The target is the oxalurate catabolism protein HpxZ.

Target sequence: MGRRPAGPVREHPVPEGAPREARAVSAPEIDIPEVRAEVEAAFAAYETALVTNDVAALDGFFLDRPTTLRYGAGENLYGYAEIAAFRAARSPAGLARSLERTVVTTYGRDFAVASTLFRRAGAPGKVGRQMQTWVRMPEGWRVAAAHVSVIDDPG

Starting minibinder sequence: DEDEADDEDVTEEEPRAYFRTALRLVARLIEEMGLEDTEEAEEEAVARAMEMAEGEEEFRRYVGSGEAAERKRRSFRRMLRKVYRTLVRVLRRQ

In silico complex, binder last:
Amino acid sequence: MGRRPAGPVREHPVPEGAPREARAVSAPEIDIPEVRAEVEAAFAAYETALVTNDVAALDGFFLDRPTTLRYGAGENLYGYAEIAAFRAARSPAGLARSLERTVVTTYGRDFAVASTLFRRAGAPGKVGRQMQTWVRMPEGWRVAAAHVSVIDDPG
Amino acid sequence: DEDEADDEDVTEEEPRAYFRTALRLVARLIEEMGLEDTEEAEEEAVARAMEMAEGEEEFRRYVGSGEAAERKRRSFRRMLRKVYRTLVRVLRRQ
């Protein structure tokens, strides 16, 4: 490093090429009880909004960013705007379903995955799978990514 | 079983059949027309999206002919309006 300042002004040298210490990364605590309870409550409220087709509530659970994604059984939605348009256009009835094997796992205090199987009376022999990524935002827990698929019931 | 008719008739038949088309057409028109949030812009976008849809074989096949086709076209126009309003409202504040 060249240090050739003229006059009384001094600059702090910054060594070029000096290795920066790798930032320490500690494993997040998994399933902190109060954090998991928060996400379980948010997931339950989401399910209520879904089966009643409460569009305003459903839109409020999704992260309002262009990065938010939802892959549905019949559509691929990139960004909150497309997700909101889908909700606005969807039929208000026939959304009832039963959930099975719901799993919520939290990582640290600000990230979670909520997953479930689901069934609908109108689709016997099919099982749906839903997986959601939740992030804690200042305004509350929000879905940042969601995937829904339907397969033949493997029995 | 009585549950099959109620669920099938209301759940996804029309919105799913049309939504992908409506989203694609409206998103394209917004890119061309911009994010103007007026009744005039909405009516223009819906009219143009209808013309584009009528030019597509898949859409014509789905709507079919006769009285049922007219009901399906009216339903699709309503969907186009909902999609347009929602996309414009959200994208303007982003």

All structures and outcomes here are computed predictions, untested by experiment.

## Mutant 1: position 79

With tryptophan in place of the binder's Met79, affinity will probably fall sharply. Methionine only grazes target Ala89, and with tryptophan the binder cannot be placed reliably, perhaps for lack of room. The starting design remains the current lead.

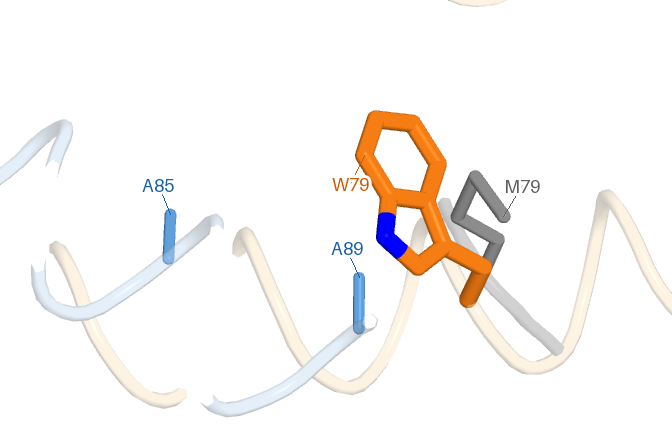
Tryptophan (orange) in place of Met79 (gray), overlaid on the earlier design's pose, with target Ala85 and Ala89 (blue). In every panel, a dashed line is a polar contact in that particular model; the discussion ignores those that don't recur across predictions.

## Mutant 2: position 94

Alanine in place of Gln94 likely makes a looser binder than the current lead. The terminal glutamine hydrogen-bonds to target Asp64, whereas alanine makes no lasting contact. Losing that bond plausibly explains the cost.

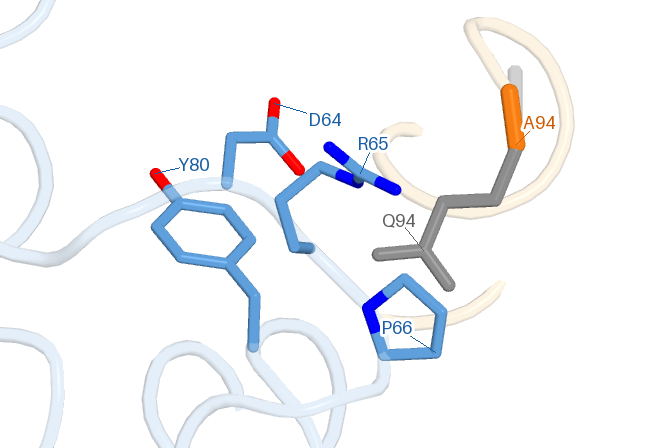
Alanine in place of Gln94, with target Asp64, Arg65, Pro66 and Tyr80.

## Mutant 3: positions 12, 16 and 18

Here's the takeaway for aspartate in place of Glu12, histidine in place of Arg16 and glutamine in place of Tyr18: predicted binding improves. None of the original residues, all in helix 2, steadily touches the target. Now the binder shifts, and His16 rests against target Gly74 and hydrogen-bonds to target Glu75. Asp12 and Gln18 remain unengaged, though their effects cannot be separated from histidine's. This mutant becomes the current lead.

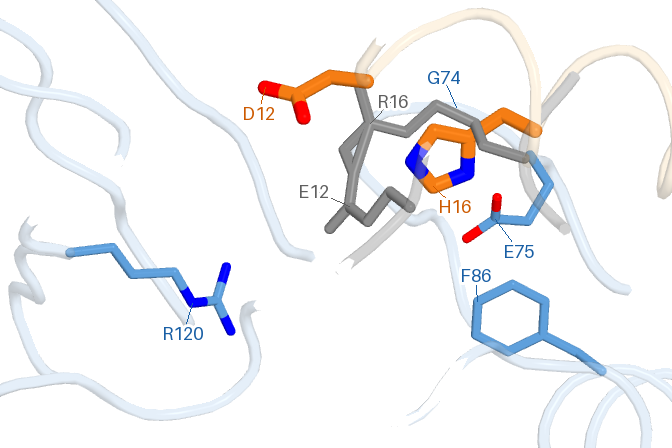
Histidine in place of Arg16 and aspartate in place of Glu12, with target Gly74, Glu75, Phe86 and Arg120.

## Mutant 4: positions 19, 23 and 87

With isoleucine in place of Phe19, methionine in place of Leu23 and asparagine in place of Leu87, affinity will probably drop steeply. Phe19 spans a hydrophobic patch of target Leu77, Ala85, Phe86 and Ala89. In the altered pose, isoleucine meets target Arg90 but loses Leu77 and Ala85, although Met23 now reaches target Leu77 and Phe86. Polar Asn87 only brushes target Ala81 and Ala85, where leucine sits snugly. Poorer hydrophobic packing may be responsible.

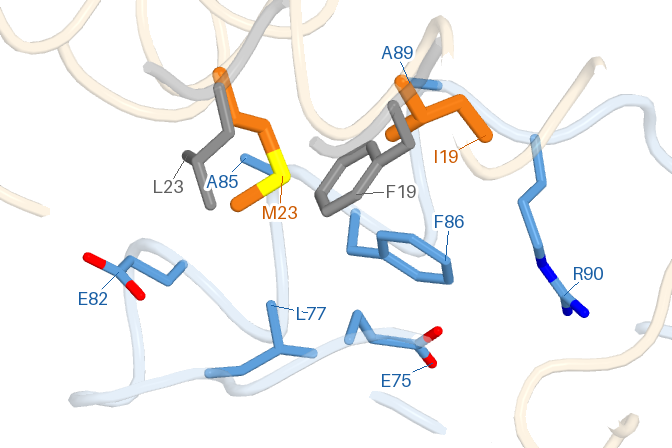
Isoleucine in place of Phe19 and methionine in place of Leu23, with target Leu77, Glu82, Phe86 and Ala89.

## Mutant 5: positions 19, 79 and 91

Combining valine in place of Phe19, isoleucine in place of Met79 and isoleucine in place of Leu91 likely makes a much looser binder. The small valine loses target Leu77 and Ala85, while both isoleucines preserve the old contacts. As the binder moves, its His16 loses the hydrogen bond to target Glu75, and its Lys82 leaves target Ala88.

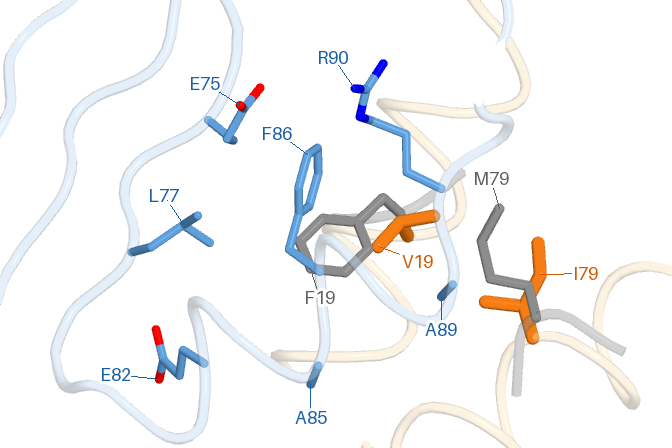
Valine in place of Phe19 and isoleucine in place of Met79, with target Leu77, Ala85, Phe86 and Ala89.

## Mutant 6: position 19

The takeaway for lysine in place of Phe19: predicted binding deteriorates severely. The pose changes, and lysine lies against target Phe86 and Arg90, giving up Leu77, Ala85 and Ala89. This substitution isolates position 19 and suggests that a flexible, charged chain cannot replace the ring's broad nonpolar surface.

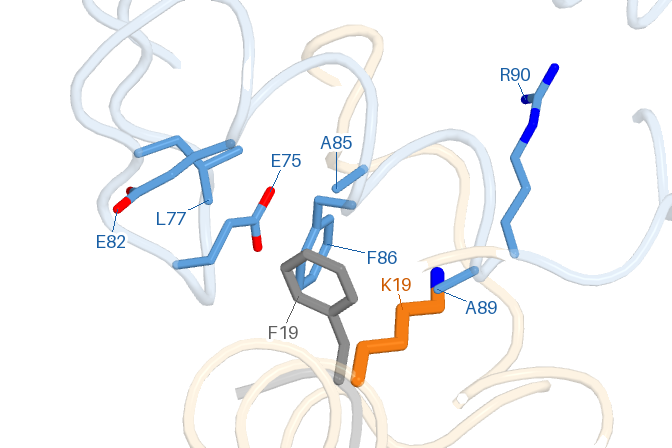
Lysine in place of Phe19, with target Leu77, Ala85, Phe86, Ala89 and Arg90.

## Mutant 7: positions 19 and 91

Given tryptophan in place of Phe19 and histidine in place of Leu91, affinity will probably decrease greatly. In the current lead, Phe19 covers the hydrophobic patch and Leu91 touches target Ala81; the mutant has no dependable bound arrangement. Tryptophan may be too large, histidine too polar, or both.

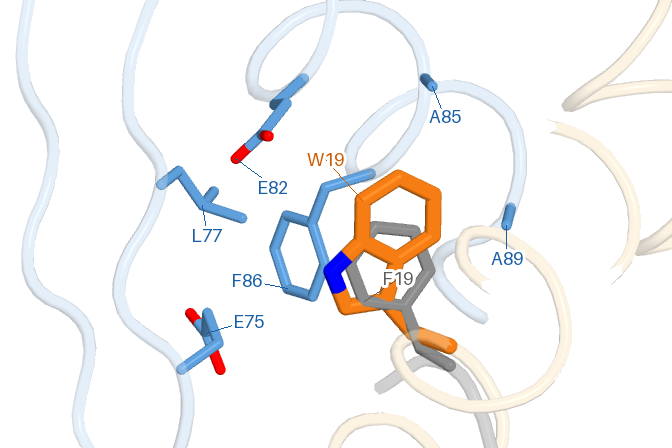
Tryptophan in place of Phe19, with target Leu77, Ala85, Phe86 and Ala89.

## Mutant 8: positions 82 and 91

Arginine in place of Lys82, with isoleucine in place of Leu91, likely loosens binding considerably. Arginine keeps lysine's contact with target Ala88 and adds Ala89, while the branched Ile91 only skims target Ala81. These modest changes do not explain so large a loss.

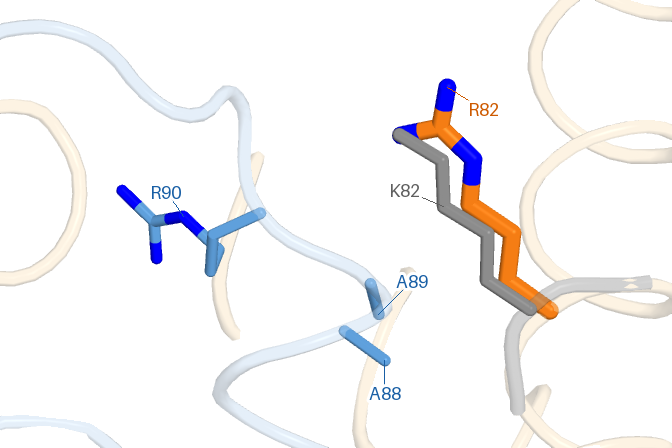
Arginine in place of Lys82, with target Ala88, Ala89 and Arg90.

## Mutant 9: positions 16, 31 and 90

For phenylalanine in place of His16, alanine in place of Glu31 and threonine in place of Val90, the takeaway is much weaker predicted binding. The binder repositions, with Phe16 touching target Gly74 and Arg90 but unable to hydrogen-bond to Glu75. Thr90 retains valine's contacts with target Tyr80 and Ala81, and position 31 stays unengaged. Either the missing bond or threonine's polarity could contribute.

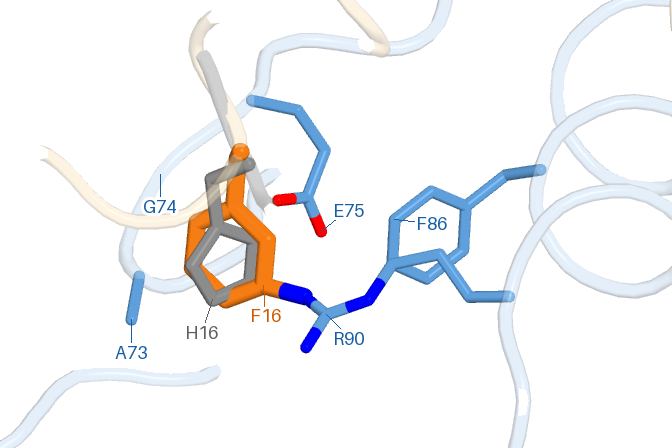
Phenylalanine in place of His16, with target Gly74, Glu75 and Arg90.

## Mutant 10: position 83

With tyrosine in place of Val83, affinity will probably plummet. Valine, in helix 5, lightly touches target Ala85 and Ala89, and no credible pose emerges with tyrosine. The helices may lie too close here to admit a ring.

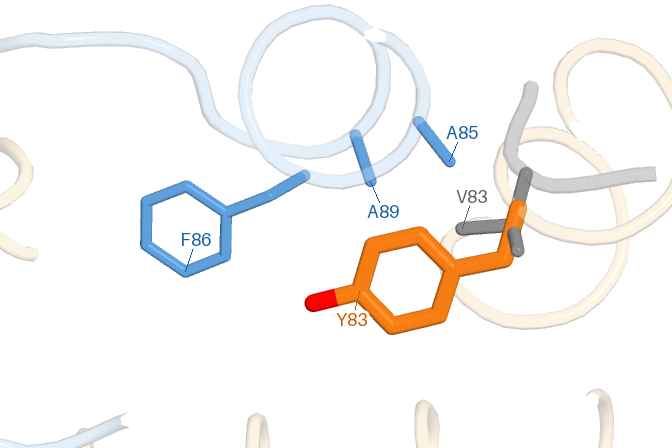
Tyrosine in place of Val83, with target Ala85, Phe86 and Ala89.

## Mutant 11: positions 23, 87 and 93

Introducing lysine in place of Leu23, arginine in place of Leu87 and glycine in place of Arg93 likely makes a far looser binder. In the current lead, Leu23 leans on target Glu82, Leu87 covers target Ala81 and Ala85, and Arg93 forms a salt bridge with target Asp64. The mutant's placement is uncertain, but glycine cannot form that bridge, and burying arginine against alanines is probably costly.

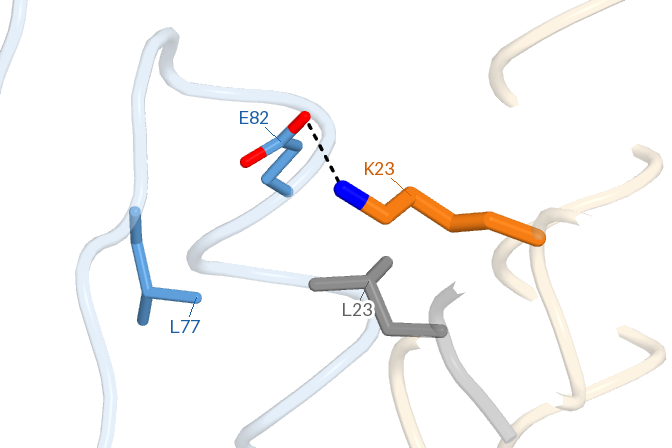
Lysine in place of Leu23, with target Leu77 and Glu82.

## Mutant 12: positions 86 and 91

Here's the takeaway for glutamate in place of Thr86 and serine in place of Leu91: modelled binding deteriorates badly. Glutamate keeps threonine's contacts with target Ala84 and Ala85 and adds Ala88, but approaches the target's like-charged Asp59. Serine loses target Ala81. Repulsion and lost packing may outweigh a new salt bridge between binder Arg89 and target Asp59 in the shifted pose.

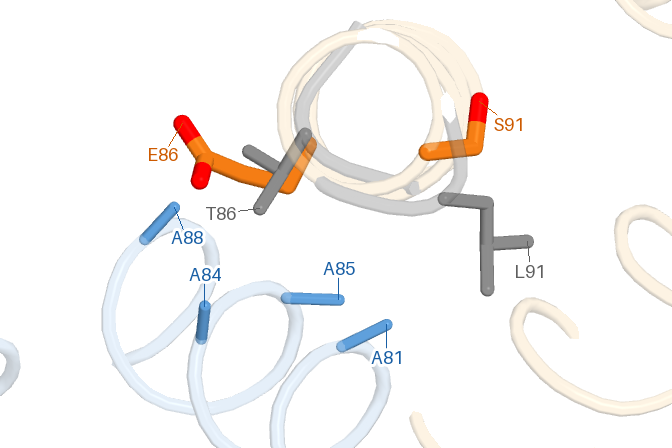
Glutamate in place of Thr86 and serine in place of Leu91, with target Ala81, Ala84, Ala85 and Ala88.

## Mutant 13: position 15

With phenylalanine in place of Pro15, affinity will probably increase. Proline makes no persistent contact, whereas the ring settles against target Phe86, Ala89 and Arg90. The pose adjusts, and binder His16 also reaches target Phe86. The gain plausibly comes from extending the nonpolar interface one helical turn from binder Phe19. This mutant becomes the current lead.

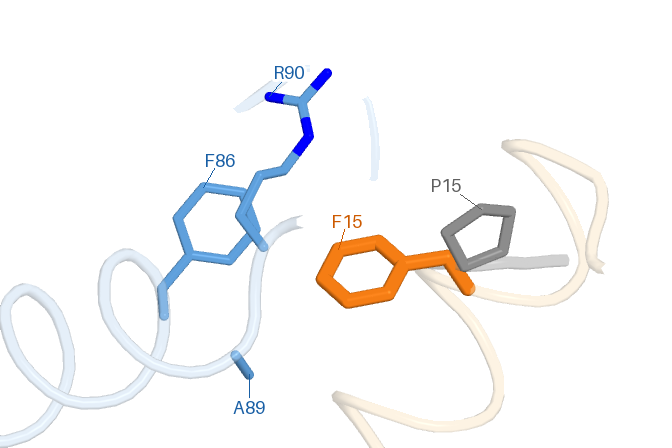
Phenylalanine in place of Pro15, with target Phe86, Ala89 and Arg90.

## Mutant 14: position 15

Methionine in place of Phe15 likely makes a looser binder than the current lead. It keeps target Phe86 and Arg90 but loses Ala89, which binder Met79 now contacts. A flat ring seems to suit this surface better than a flexible chain.

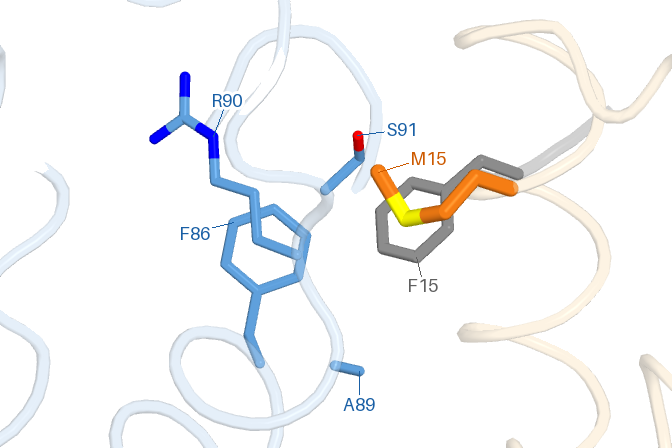
Methionine in place of Phe15, with target Phe86, Ala89, Arg90 and Ser91.

## Mutant 15: positions 15, 82 and 91

The takeaway for valine in place of Phe15, methionine in place of Lys82 and phenylalanine in place of Leu91: predicted binding weakens greatly. Valine forfeits the ring's packing and merely grazes target Arg90. Phe91 scarcely meets target Ala81, and binder Leu87 loses target Glu82 and Ala85. Closer contact from Met82 to target Ala88 and Ala89 apparently cannot compensate.

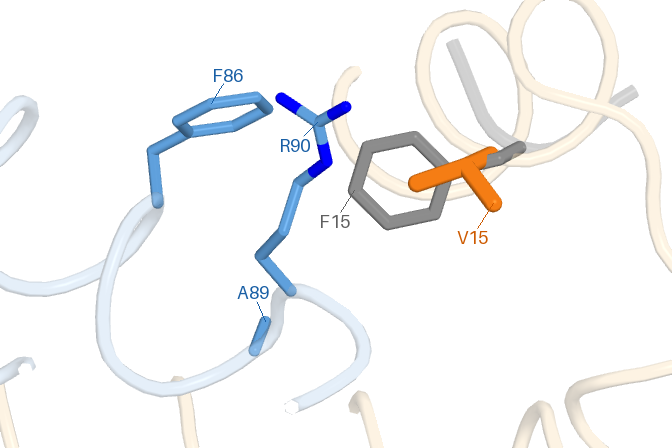
Valine in place of Phe15, with target Phe86, Ala89 and Arg90.

## Mutant 16: positions 12 and 27

Given glutamate in place of Asp12 and lysine in place of Ala27, affinity will probably rise. Neither old residue holds a stable contact. Now Glu12 forms a salt bridge with target Arg90, while Lys27 lies along target Glu82 and pairs with its charge. Either or both may help. Glu12 lacks this bridge in the starting design, so it may depend on the intervening changes in pose. Both substitutions are kept.

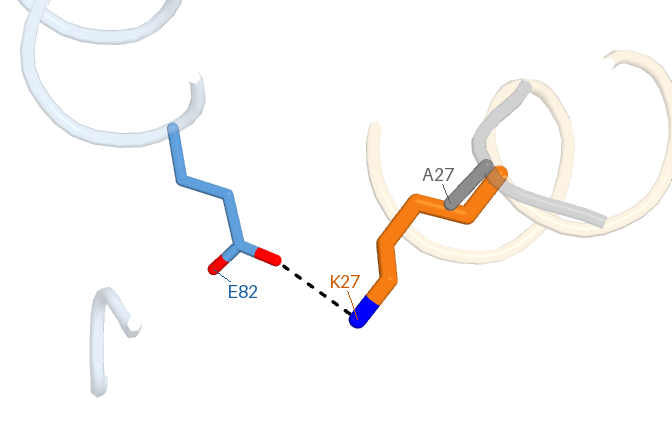
Lysine in place of Ala27, with target Glu82.

## What the predictions favor

Mutant 16 is the best design overall, with much better predicted binding than the start. It carries Phe15, His16, Gln18 and Lys27, with position 12 restored to glutamate.

Final sequence: DEDEADDEDVTEEEFHAQFRTALRLVKRLIEEMGLEDTEEAEEEAVARAMEMAEGEEEFRRYVGSGEAAERKRRSFRRMLRKVYRTLVRVLRRQ

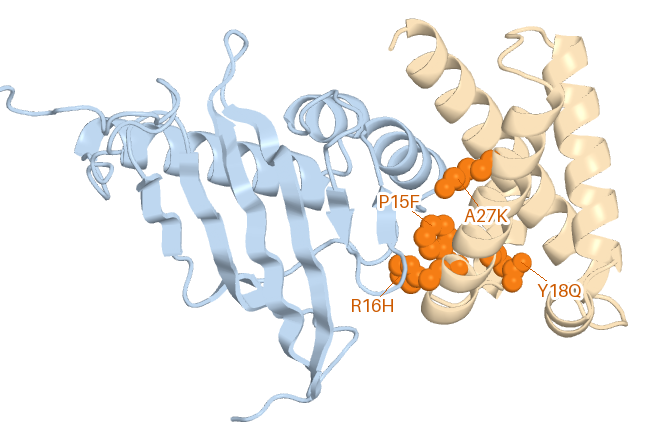
The final complex, with the target pale blue, the binder pale orange and side chains that differ from the start as orange spheres.

On binder helix 2, the predictions favor phenylalanines at 15 and 19, covering the patch around target Phe86 and Ala89; single substitutions support both. Nearby, Leu23 supplies packing, and polar residues match the target: Glu12 with target Arg90, His16 with target Glu75, Arg20 with the backbone of target Gly74, and Lys27 with target Glu82. Their individual contributions remain unresolved.

On helix 5, the favored design sets uncharged Thr86, Leu87, Val90 and Leu91 against the target's alanine-rich helix. At the binder's end, positively charged Arg93 and hydrogen-bonding Gln94 engage target Asp64.

The predictions argue against bulky rings at binder positions 79 and 83, replacing either key phenylalanine, and trimming Gln94. Combined substitutions also suggest, less certainly, avoiding negative charge at 86, polar or charged residues at 87, and replacement of Leu91.